# A Nanobody Meets the KHDC1-like Protein

A tryptophan near the N terminus of the rodent KHDC1-like protein offers a binder its broad aromatic ring. The site around it combines helices and strands, mixing hydrophobic side chains with charged ones. Nothing was measured in a laboratory: every structure and outcome here is a computed prediction.

Target sequence: MGAWWTWPENFDAPLVFYLTEEQEKVIFGQGDAFLPCIEKHSHTLIQLEPWFTATSHTQVTVVGPPKAKQWLRNMVQYLGHQDARCQAQGLEMLQHVRSQPLTKEDLAFSFIACPDTVLLLS

Starting nanobody: QVQLVESGGGLVQAGGSLRLSCAASGRTFSIFVVGWFRQAPGKERDIVAAISSRYDLTYYADSVKGRFTISRDNAKNTVYLQMNSLKPEDTAVYYCNAYERDGNRVRLSKSWGQGTQVTVSS

The two are predicted to dock like this:
């Protein structure tokens, strides 16, 4: 995961999604206190921006290697899932990325899918 | 859009030091990474060093490691390149540019500044 930001392709296709105020607080903490550690551990850079056209949400823009972006997308999808087992999976992923760097094995792993993956995006 | 202006170049003897400044204005919150680049006559523009917008995730080209230090002053929206132990091979025009969000994309600006000339004499 060395100097991924020197490769233009890691910027060309940002992952963009939208969070409610509650979801932002869950993921990034009060005042986005966990944003730097999540960026560092997930091998990405993340920007948060107010978004209130059709939805009063925070727009999240993530740049980084494709597998790192997908891992974060999966975590967010699980956290927002209706099924409590999927929510628990998302919380485990969140606790992991807050505390330690994602390994190549973490990024390669396909989580046991929740059959109904729901995107909370526009 | 973000506007970036380089300064601090000059003529210096080998072994000397210079500090370059990259002053940002406009939508500076949209910046993910600021990079210093250089172009010697007849050569391509190459990355020298880069720094992330929120924490000190840095990159240095092998030719400058241990001699150059990139840093940031968020209060002034300025990124610095401290260049020590300068060599004639460091002679080039130095440019700063940023990966910034532009709509649904994140990319380097196609509008490079005029740069700042660094000349290192023997």
């Amino acid at each position: 995961m060395g100097a991924w930001w020197t490769w233009p392709e890691n910027f060309d296709a940002p992952l963009v999604f939208y969070l409610t105020e509650e979801q932002e607080k869950v993921i990034f903490g009060q005042g986005d206190a966990f944003l730097p550690c999540i960026e560092k551990h997930s091998h990405t850079l993340i920007q948060l921006e107010p978004w209130f056209t059709a939805t009063s949400h925070t727009q999240v823009t993530v740049v980084g290697p494709p597998k790192a972006k997908q891992w974060l997308r999966n975590m967010v999808q699980y956290l927002g899932h209706q099924d409590a087992r999927c929510q628990a999976q998302g919380l485990e992923m969140l606790q992991h990325v807050r505390s330690q760097p994602l390994t190549k094995e973490d990024l390669a792993f396909s989580f046991i899918a929740c059959p109904d993956t729901v995107l909370l995006l526009s | 859009q973000v506007q970036l202006v380089e300064s601090g170049g000059g003529l210096v003897q080998a072994g000397g030091s210079l500090r370059l400044s990259c002053a940002a204005s406009g939508r500076t919150f949209s910046i993910f990474v600021v990079g210093w680049f250089r172009q010697a006559p007849g050569k391509e523009r190459d990355i020298v060093a880069a720094i992330s917008s929120r924490y000190d995730l840095t990159y240095y080209a092998d030719s400058v490691k241990g001699r150059f230090t990139i840093s940031r002053d968020n209060a002034k929206n300025t990124v610095y390149l401290q260049m020590n132990s300068l060599k004639p091979e460091d002679t080039a025009v130095y440019y700063c540019n940023a990966y910034e969000r532009d709509g649904n994309r994140v990319r380097l600006s196609k509008s490079w500044g005029q740069g700042t000339q660094v000349t290192v004499s023997s």

Numbering runs sequentially along each chain, not by an antibody scheme, and residues belong to the nanobody unless assigned to the target. Each mutant is built from, and compared with, the best design so far, called the template.

## CDR1 and CDR3 at the target's Phe11 and strands

Is Phe29Tyr + Tyr99Phe neutral for predicted binding? No, it is strongly detrimental. In the template, the backbone of Phe29 in CDR1 hydrogen-bonds to target Gln47, and Tyr99 in CDR3 rests against target Phe11. One ring gains a hydroxyl and the other loses one, and the mutant cannot be placed reliably on the target. The contacts do not explain why.

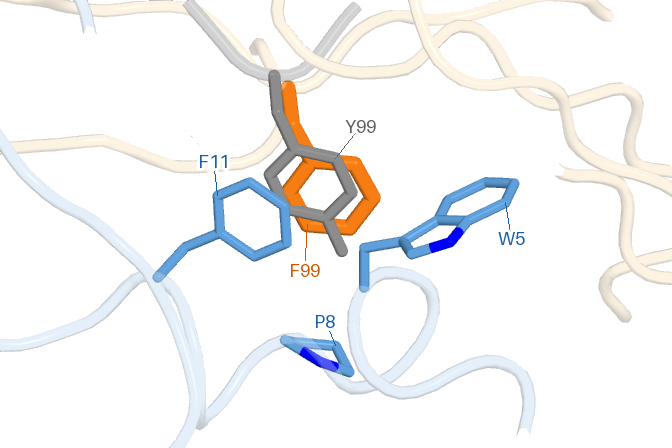
Tyr99Phe, with the old side chain gray, the new one orange, and target Trp5, Pro8 and Phe11 blue. Dashes in these pictures mark polar contacts in a single prediction; a bond that most other predictions lack is treated as absent in the text.

Does Val33Leu + Arg101Leu improve predicted binding? Yes, greatly, and it becomes the template. Position 33 in CDR1 trades target Trp5 and Phe11 for target Leu45. In CDR3, Leu101 gives up arginine's salt bridge to target Glu49 and hydrogen bond to target Gln59, and lies against target Glu49 and Thr61.

Elsewhere, Arg54 gains a hydrogen bond to target Gln47 as Phe29 loses its own, the Gly103 backbone bonds to target Gln59, and Tyr55 exchanges target Lys40 for target Leu35. The leucines may allow a better overall fit, though neither can be credited alone.

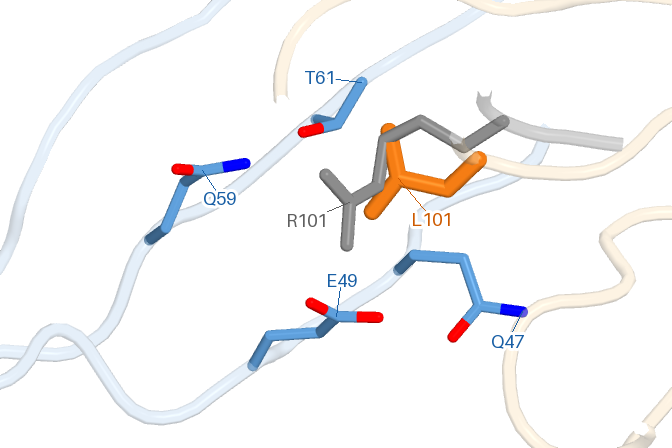
Arg101Leu with target Gln47, Glu49, Gln59 and Thr61.

## CDR2 and the target's helices

Is the Phe32Leu + Tyr55Thr mutant predicted to lose affinity? Yes, a great deal. In the template, Phe32 of CDR1 spans the target's strand residues Leu45, Ile46, Gln47, Thr61 and Val63, while Tyr55 of CDR2 meets the target's helical Leu35 and Pro36. The mutant has no dependable binding mode, perhaps because a smaller side chain leaves one patch poorly covered.

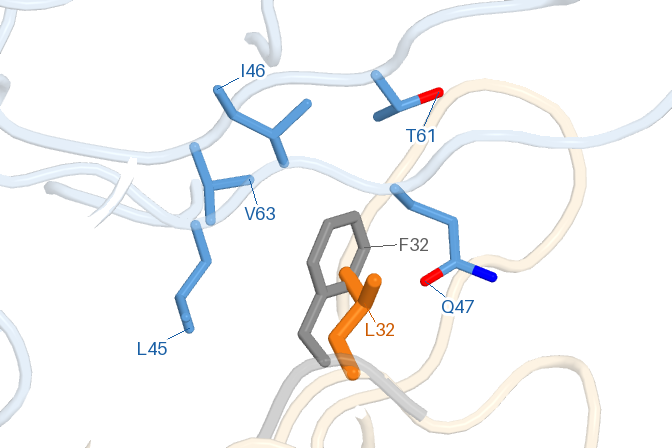
Phe32Leu with target Leu45, Ile46, Gln47, Thr61 and Val63.

Is Ser53Gly + Arg107Thr a neutral change in modelled binding? No, it is beneficial, and both edits join the template. Ser53 in CDR2 only grazes target Gln47, and Gly53 makes no lasting contact, nor does either residue at position 107 in CDR3. The contacts leave the gain unexplained, although glycine might let its loop bend more comfortably.

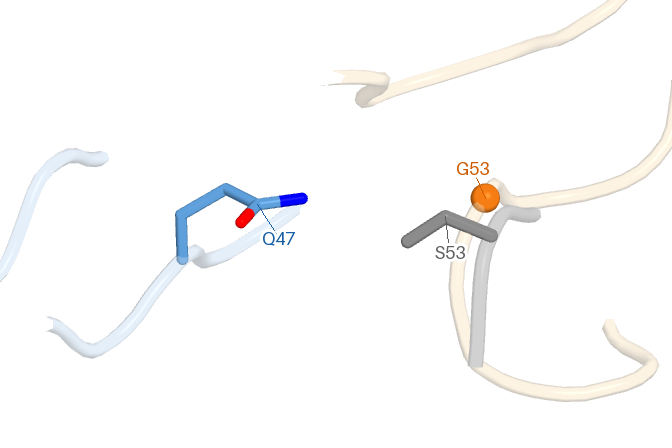
Ser53Gly with target Gln47.

Does Tyr55Thr + Leu57Ile + Tyr59Phe represent an improvement in predicted binding? Yes, and these CDR2 edits are carried forward. Thr55 keeps target Leu35 and Pro36 and adds packing and a hydrogen bond with target Glu39. Ile57 retains target Glu39 and Lys40 and also reaches target Pro36. Phe59 touches target Trp4 as well as Trp5, and Ser52 settles against target Leu45.

Branched side chains seem to suit the helix, and a plain ring the tryptophans. Since Tyr55Thr is accommodated here, suspicion for the earlier loss falls on Phe32Leu, though the templates differ.

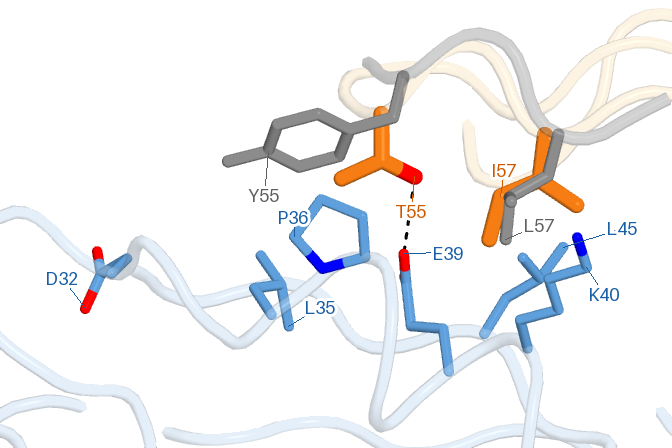
Tyr55Thr + Leu57Ile with target Leu35, Pro36, Glu39 and Lys40.

## The strand face and the target's Asp12

Is Phe29Asn + Phe32Asn + Arg105His expected to cost affinity? Yes, heavily, and no trustworthy complex emerges. The template's Phe29 only brushes target Gln47 and Glu49, but Phe32 covers the strands and Arg105 in CDR3 forms a salt bridge with target Asp12. Small, polar asparagine and mostly uncharged histidine probably cannot fill those two roles.

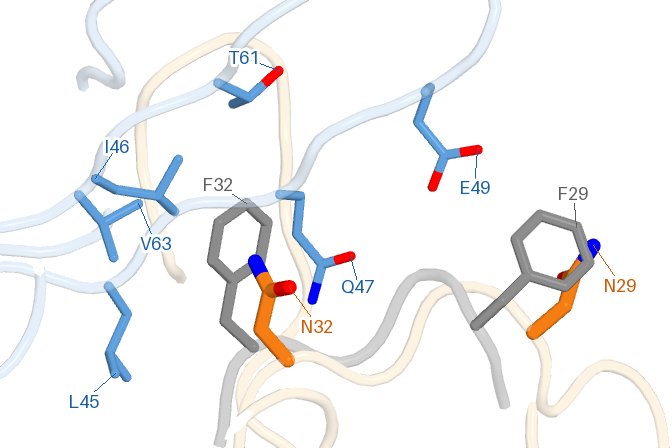
Phe29Asn + Phe32Asn laid onto the template's pose, with target Leu45, Gln47, Glu49 and Val63.

Does Phe32Glu + Leu33Ala + Asn104Ser leave predicted binding unchanged? No, it is far worse. Leu33 now sits against target Phe11 and Leu45, whereas Asn104 in CDR3 merely skims target Asp12 and Pro14. The mutant's placement is uncertain, plausibly because glutamate brings charge to a largely hydrophobic patch while alanine opens a gap beside it.

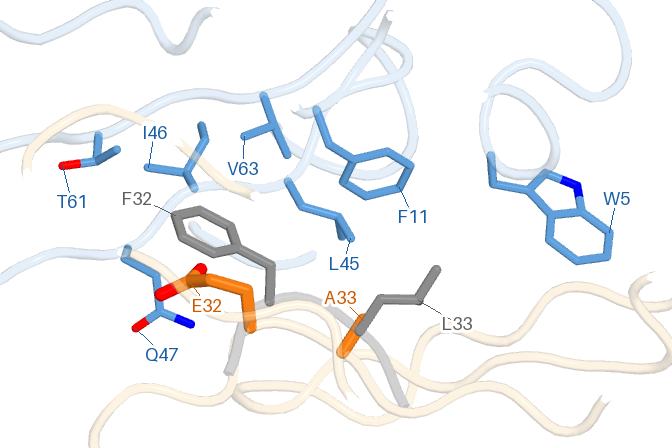
Phe32Glu + Leu33Ala in the template's pose, with target Trp5, Phe11, Leu45 and Val63.

Does the Phe29Trp + Phe32Tyr + Phe59Trp mutant improve computed binding? No, it is a large regression, with no reliable docking. All three positions stay aromatic but gain bulk and a polar group: 29 at the fringe, 32 on the strands and 59 against target Trp4 and Trp5. Aromatic character alone appears insufficient for at least one of them.

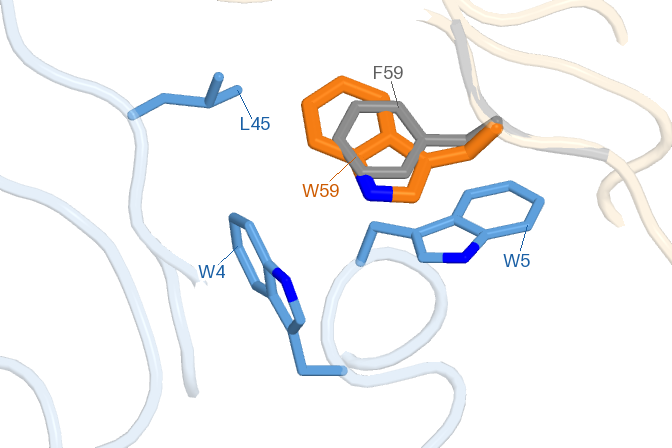
Phe59Trp laid onto the template's pose, with target Trp4, Trp5 and Leu45.

## CDR2 and CDR3 on the flanks

Does Ser52Met + Asn104Pro lower predicted affinity? Yes, sharply. Ser52 fits against target Leu45, where methionine may be too long, and proline could distort CDR3 even though Asn104 hardly meets the target. With no credible complex for the mutant, both explanations remain guesses.

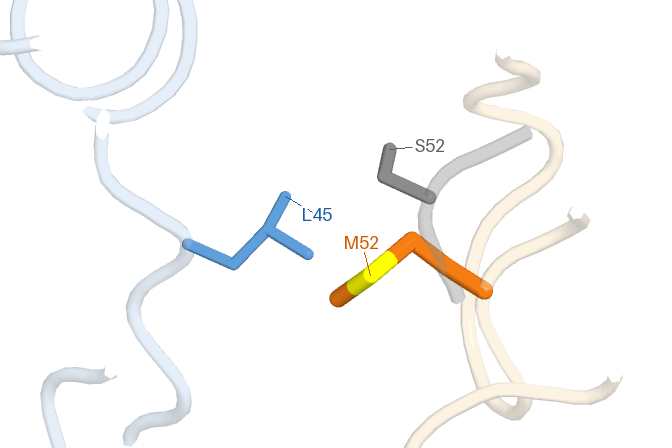
Ser52Met with target Leu45.

Is Arg54Gly + Phe59Gly neutral as far as modelled binding goes? No, it is very harmful. Position 54 loses its hydrogen bond to the backbone of target Leu48, and position 59 goes from packing against both tryptophans to grazing target Trp5. Ser52, Tyr99 and Arg105 also release target Leu45, Pro8 and Asp12, respectively, suggesting that a stripped-down CDR2 loosens the wider interface.

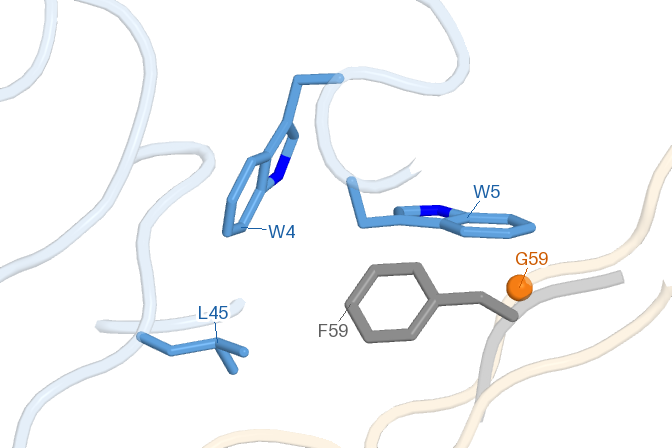
Phe59Gly with target Trp4, Trp5 and Leu45.

Is Tyr99Lys + Val106Ile predicted to bind better? No, much worse, and its position on the target is unresolved. In the template's CDR3, Tyr99 lies against target Pro8 and Phe11, and Val106 nestles among target Phe11, Pro14 and Val63. Lysine's charge may be unwelcome on this nonpolar surface, and isoleucine may crowd it.

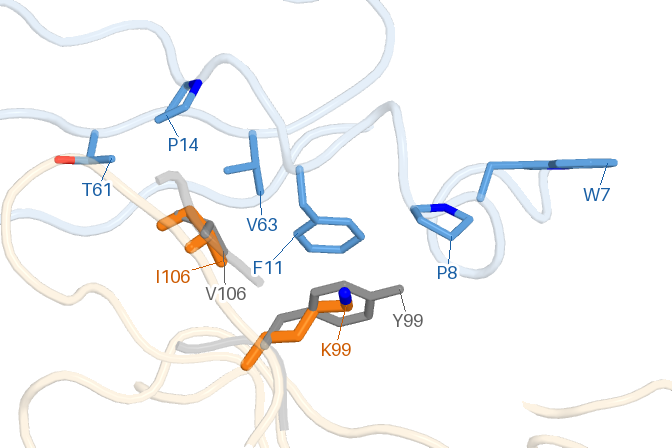
Tyr99Lys + Val106Ile with target Pro8, Phe11, Pro14 and Val63.

Does the Thr55Ala + Ile57Gly + Arg105Thr mutant lose computed affinity? Yes, by a wide margin. Ala55 and Gly57 let go of the target helix, and Thr105 only brushes target Pro14 instead of pairing with target Asp12. Ser52 loses target Leu45, and Tyr99 loses target Pro8. Arg54 gains a salt bridge to target Glu39 and a hydrogen bond to the backbone of target Ile46, and Leu101 meets target Glu49, but these apparently cannot compensate.

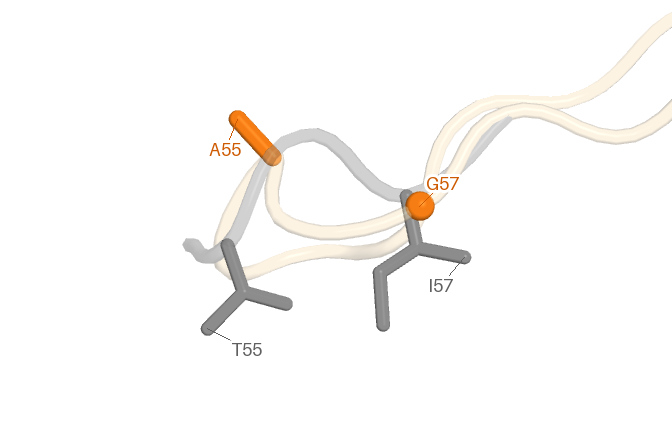
Thr55Ala + Ile57Gly, with the template laid onto the mutant's pose and no target residue near enough to draw.

Is Tyr99Asp + Asn104Gln expected to be neutral for binding? No, it is highly detrimental, leaving no convincing complex. The edit at peripheral position 104 is conservative, while aspartate replaces the ring beside target Pro8 and Phe11. Together with the lysine mutant, this hints that neither charge suits position 99.

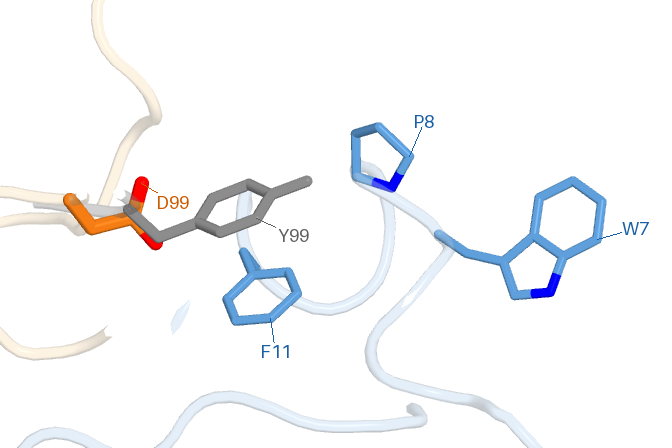
Tyr99Asp in the template's pose, with target Trp7, Pro8 and Phe11.

## CDR1 and the strand carrying target Gln47

Does Phe32Lys + Arg54Asn + Phe59Leu strengthen predicted binding? No, it weakens it severely, and no reliable arrangement is found. The edits put charge on the strand face, shorten the side chain that reaches target Leu48, and remove the ring beside the target's tryptophans. Any of these could be responsible.

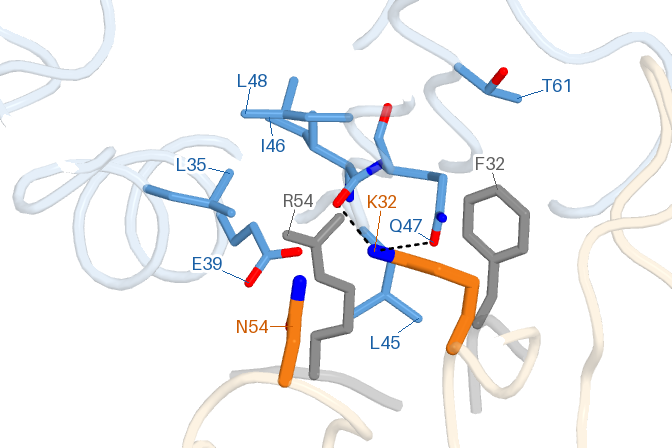
Phe32Lys + Arg54Asn with target Glu39, Leu45, Gln47 and Leu48.

Is Phe32Gln + Arg105Ile + Thr107His predicted to lose affinity? Yes, the loss is large and the binding mode doubtful. Glutamine lacks the flat surface Phe32 lays on the strands, and isoleucine cannot form the salt bridge to target Asp12. Thr107 scarcely reaches that aspartate, so its edit seems a less likely cause.

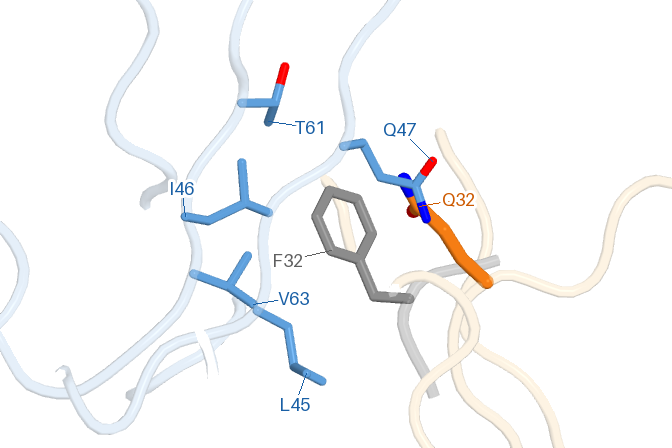
Phe32Gln laid onto the template's pose, with target Leu45, Ile46, Gln47, Thr61 and Val63.

Is Phe29Gln + Ile31Leu a neutral change in computed binding? No, it is strongly detrimental. The backbone hydrogen bond to target Gln47 moves from position 31 to 29, while Ser52, Tyr99 and Arg105 lose target Leu45, Pro8 and Asp12, respectively. The side chains may determine how CDR1 presents its backbone, and thereby how the other loops sit.

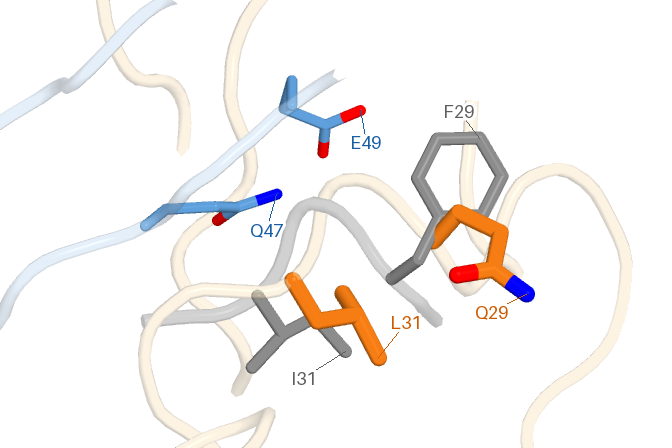
Phe29Gln + Ile31Leu with target Gln47 and Glu49.

Does Ile31Gln + Phe32Thr improve modelled binding? No, it is a major regression without a dependable placement. Glutamine could in principle keep Ile31's backbone bond to target Gln47, but threonine is probably too small to cover the strands as Phe32 does.

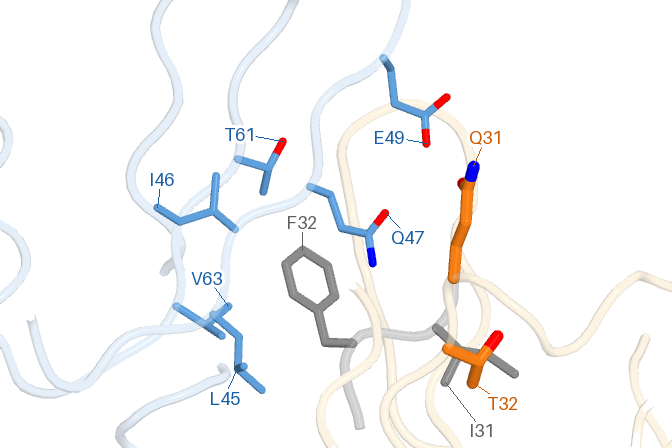
Ile31Gln + Phe32Thr in the template's pose, with target Leu45, Gln47, Thr61 and Val63.

## The whole interface

The best design carries Val33Leu + Ser53Gly + Tyr55Thr + Leu57Ile + Tyr59Phe + Arg101Leu + Arg107Thr. Its interface is modelled with confidence, and it is predicted to bind far better than the starting nanobody.

Final sequence: QVQLVESGGGLVQAGGSLRLSCAASGRTFSIFLVGWFRQAPGKERDIVAAISGRTDITFYADSVKGRFTISRDNAKNTVYLQMNSLKPEDTAVYYCNAYELDGNRVTLSKSWGQGTQVTVSS

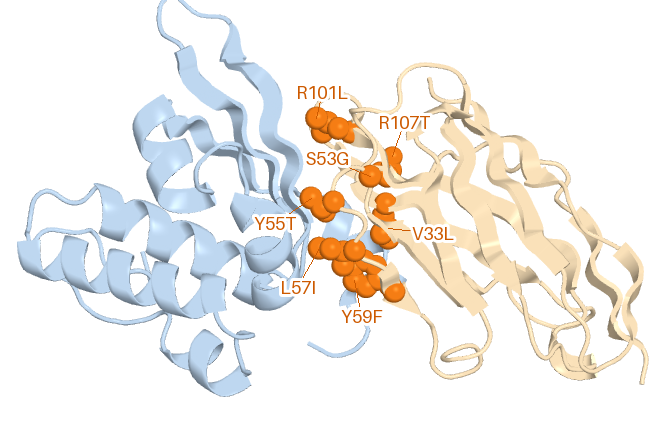
The final complex, with the target pale blue, the nanobody pale orange and side chains that differ from the start as orange spheres.

On the target's strands, the predictions favor phenylalanine at 32, flanked by Leu33 and by Ile31 with its backbone bond to target Gln47. In CDR2 they favor small residues at 52 and 53, a long hydrogen-bond donor at 54, branched Thr55 and Ile57 against the helix, and Phe59 beside the target's tryptophans. In CDR3 they favor Tyr99 and Val106 around target Phe11, leucine at 101, and arginine at 105 opposite target Asp12.

Because edits come in groups, each preference is an inference. The most consistent warning concerns Phe32: every mutant replacing it, even with leucine or tyrosine, fares far worse. The predictions also argue against charge at 99, extra bulk at 52, and trimming the contacting side chains of CDR2 to alanine or glycine.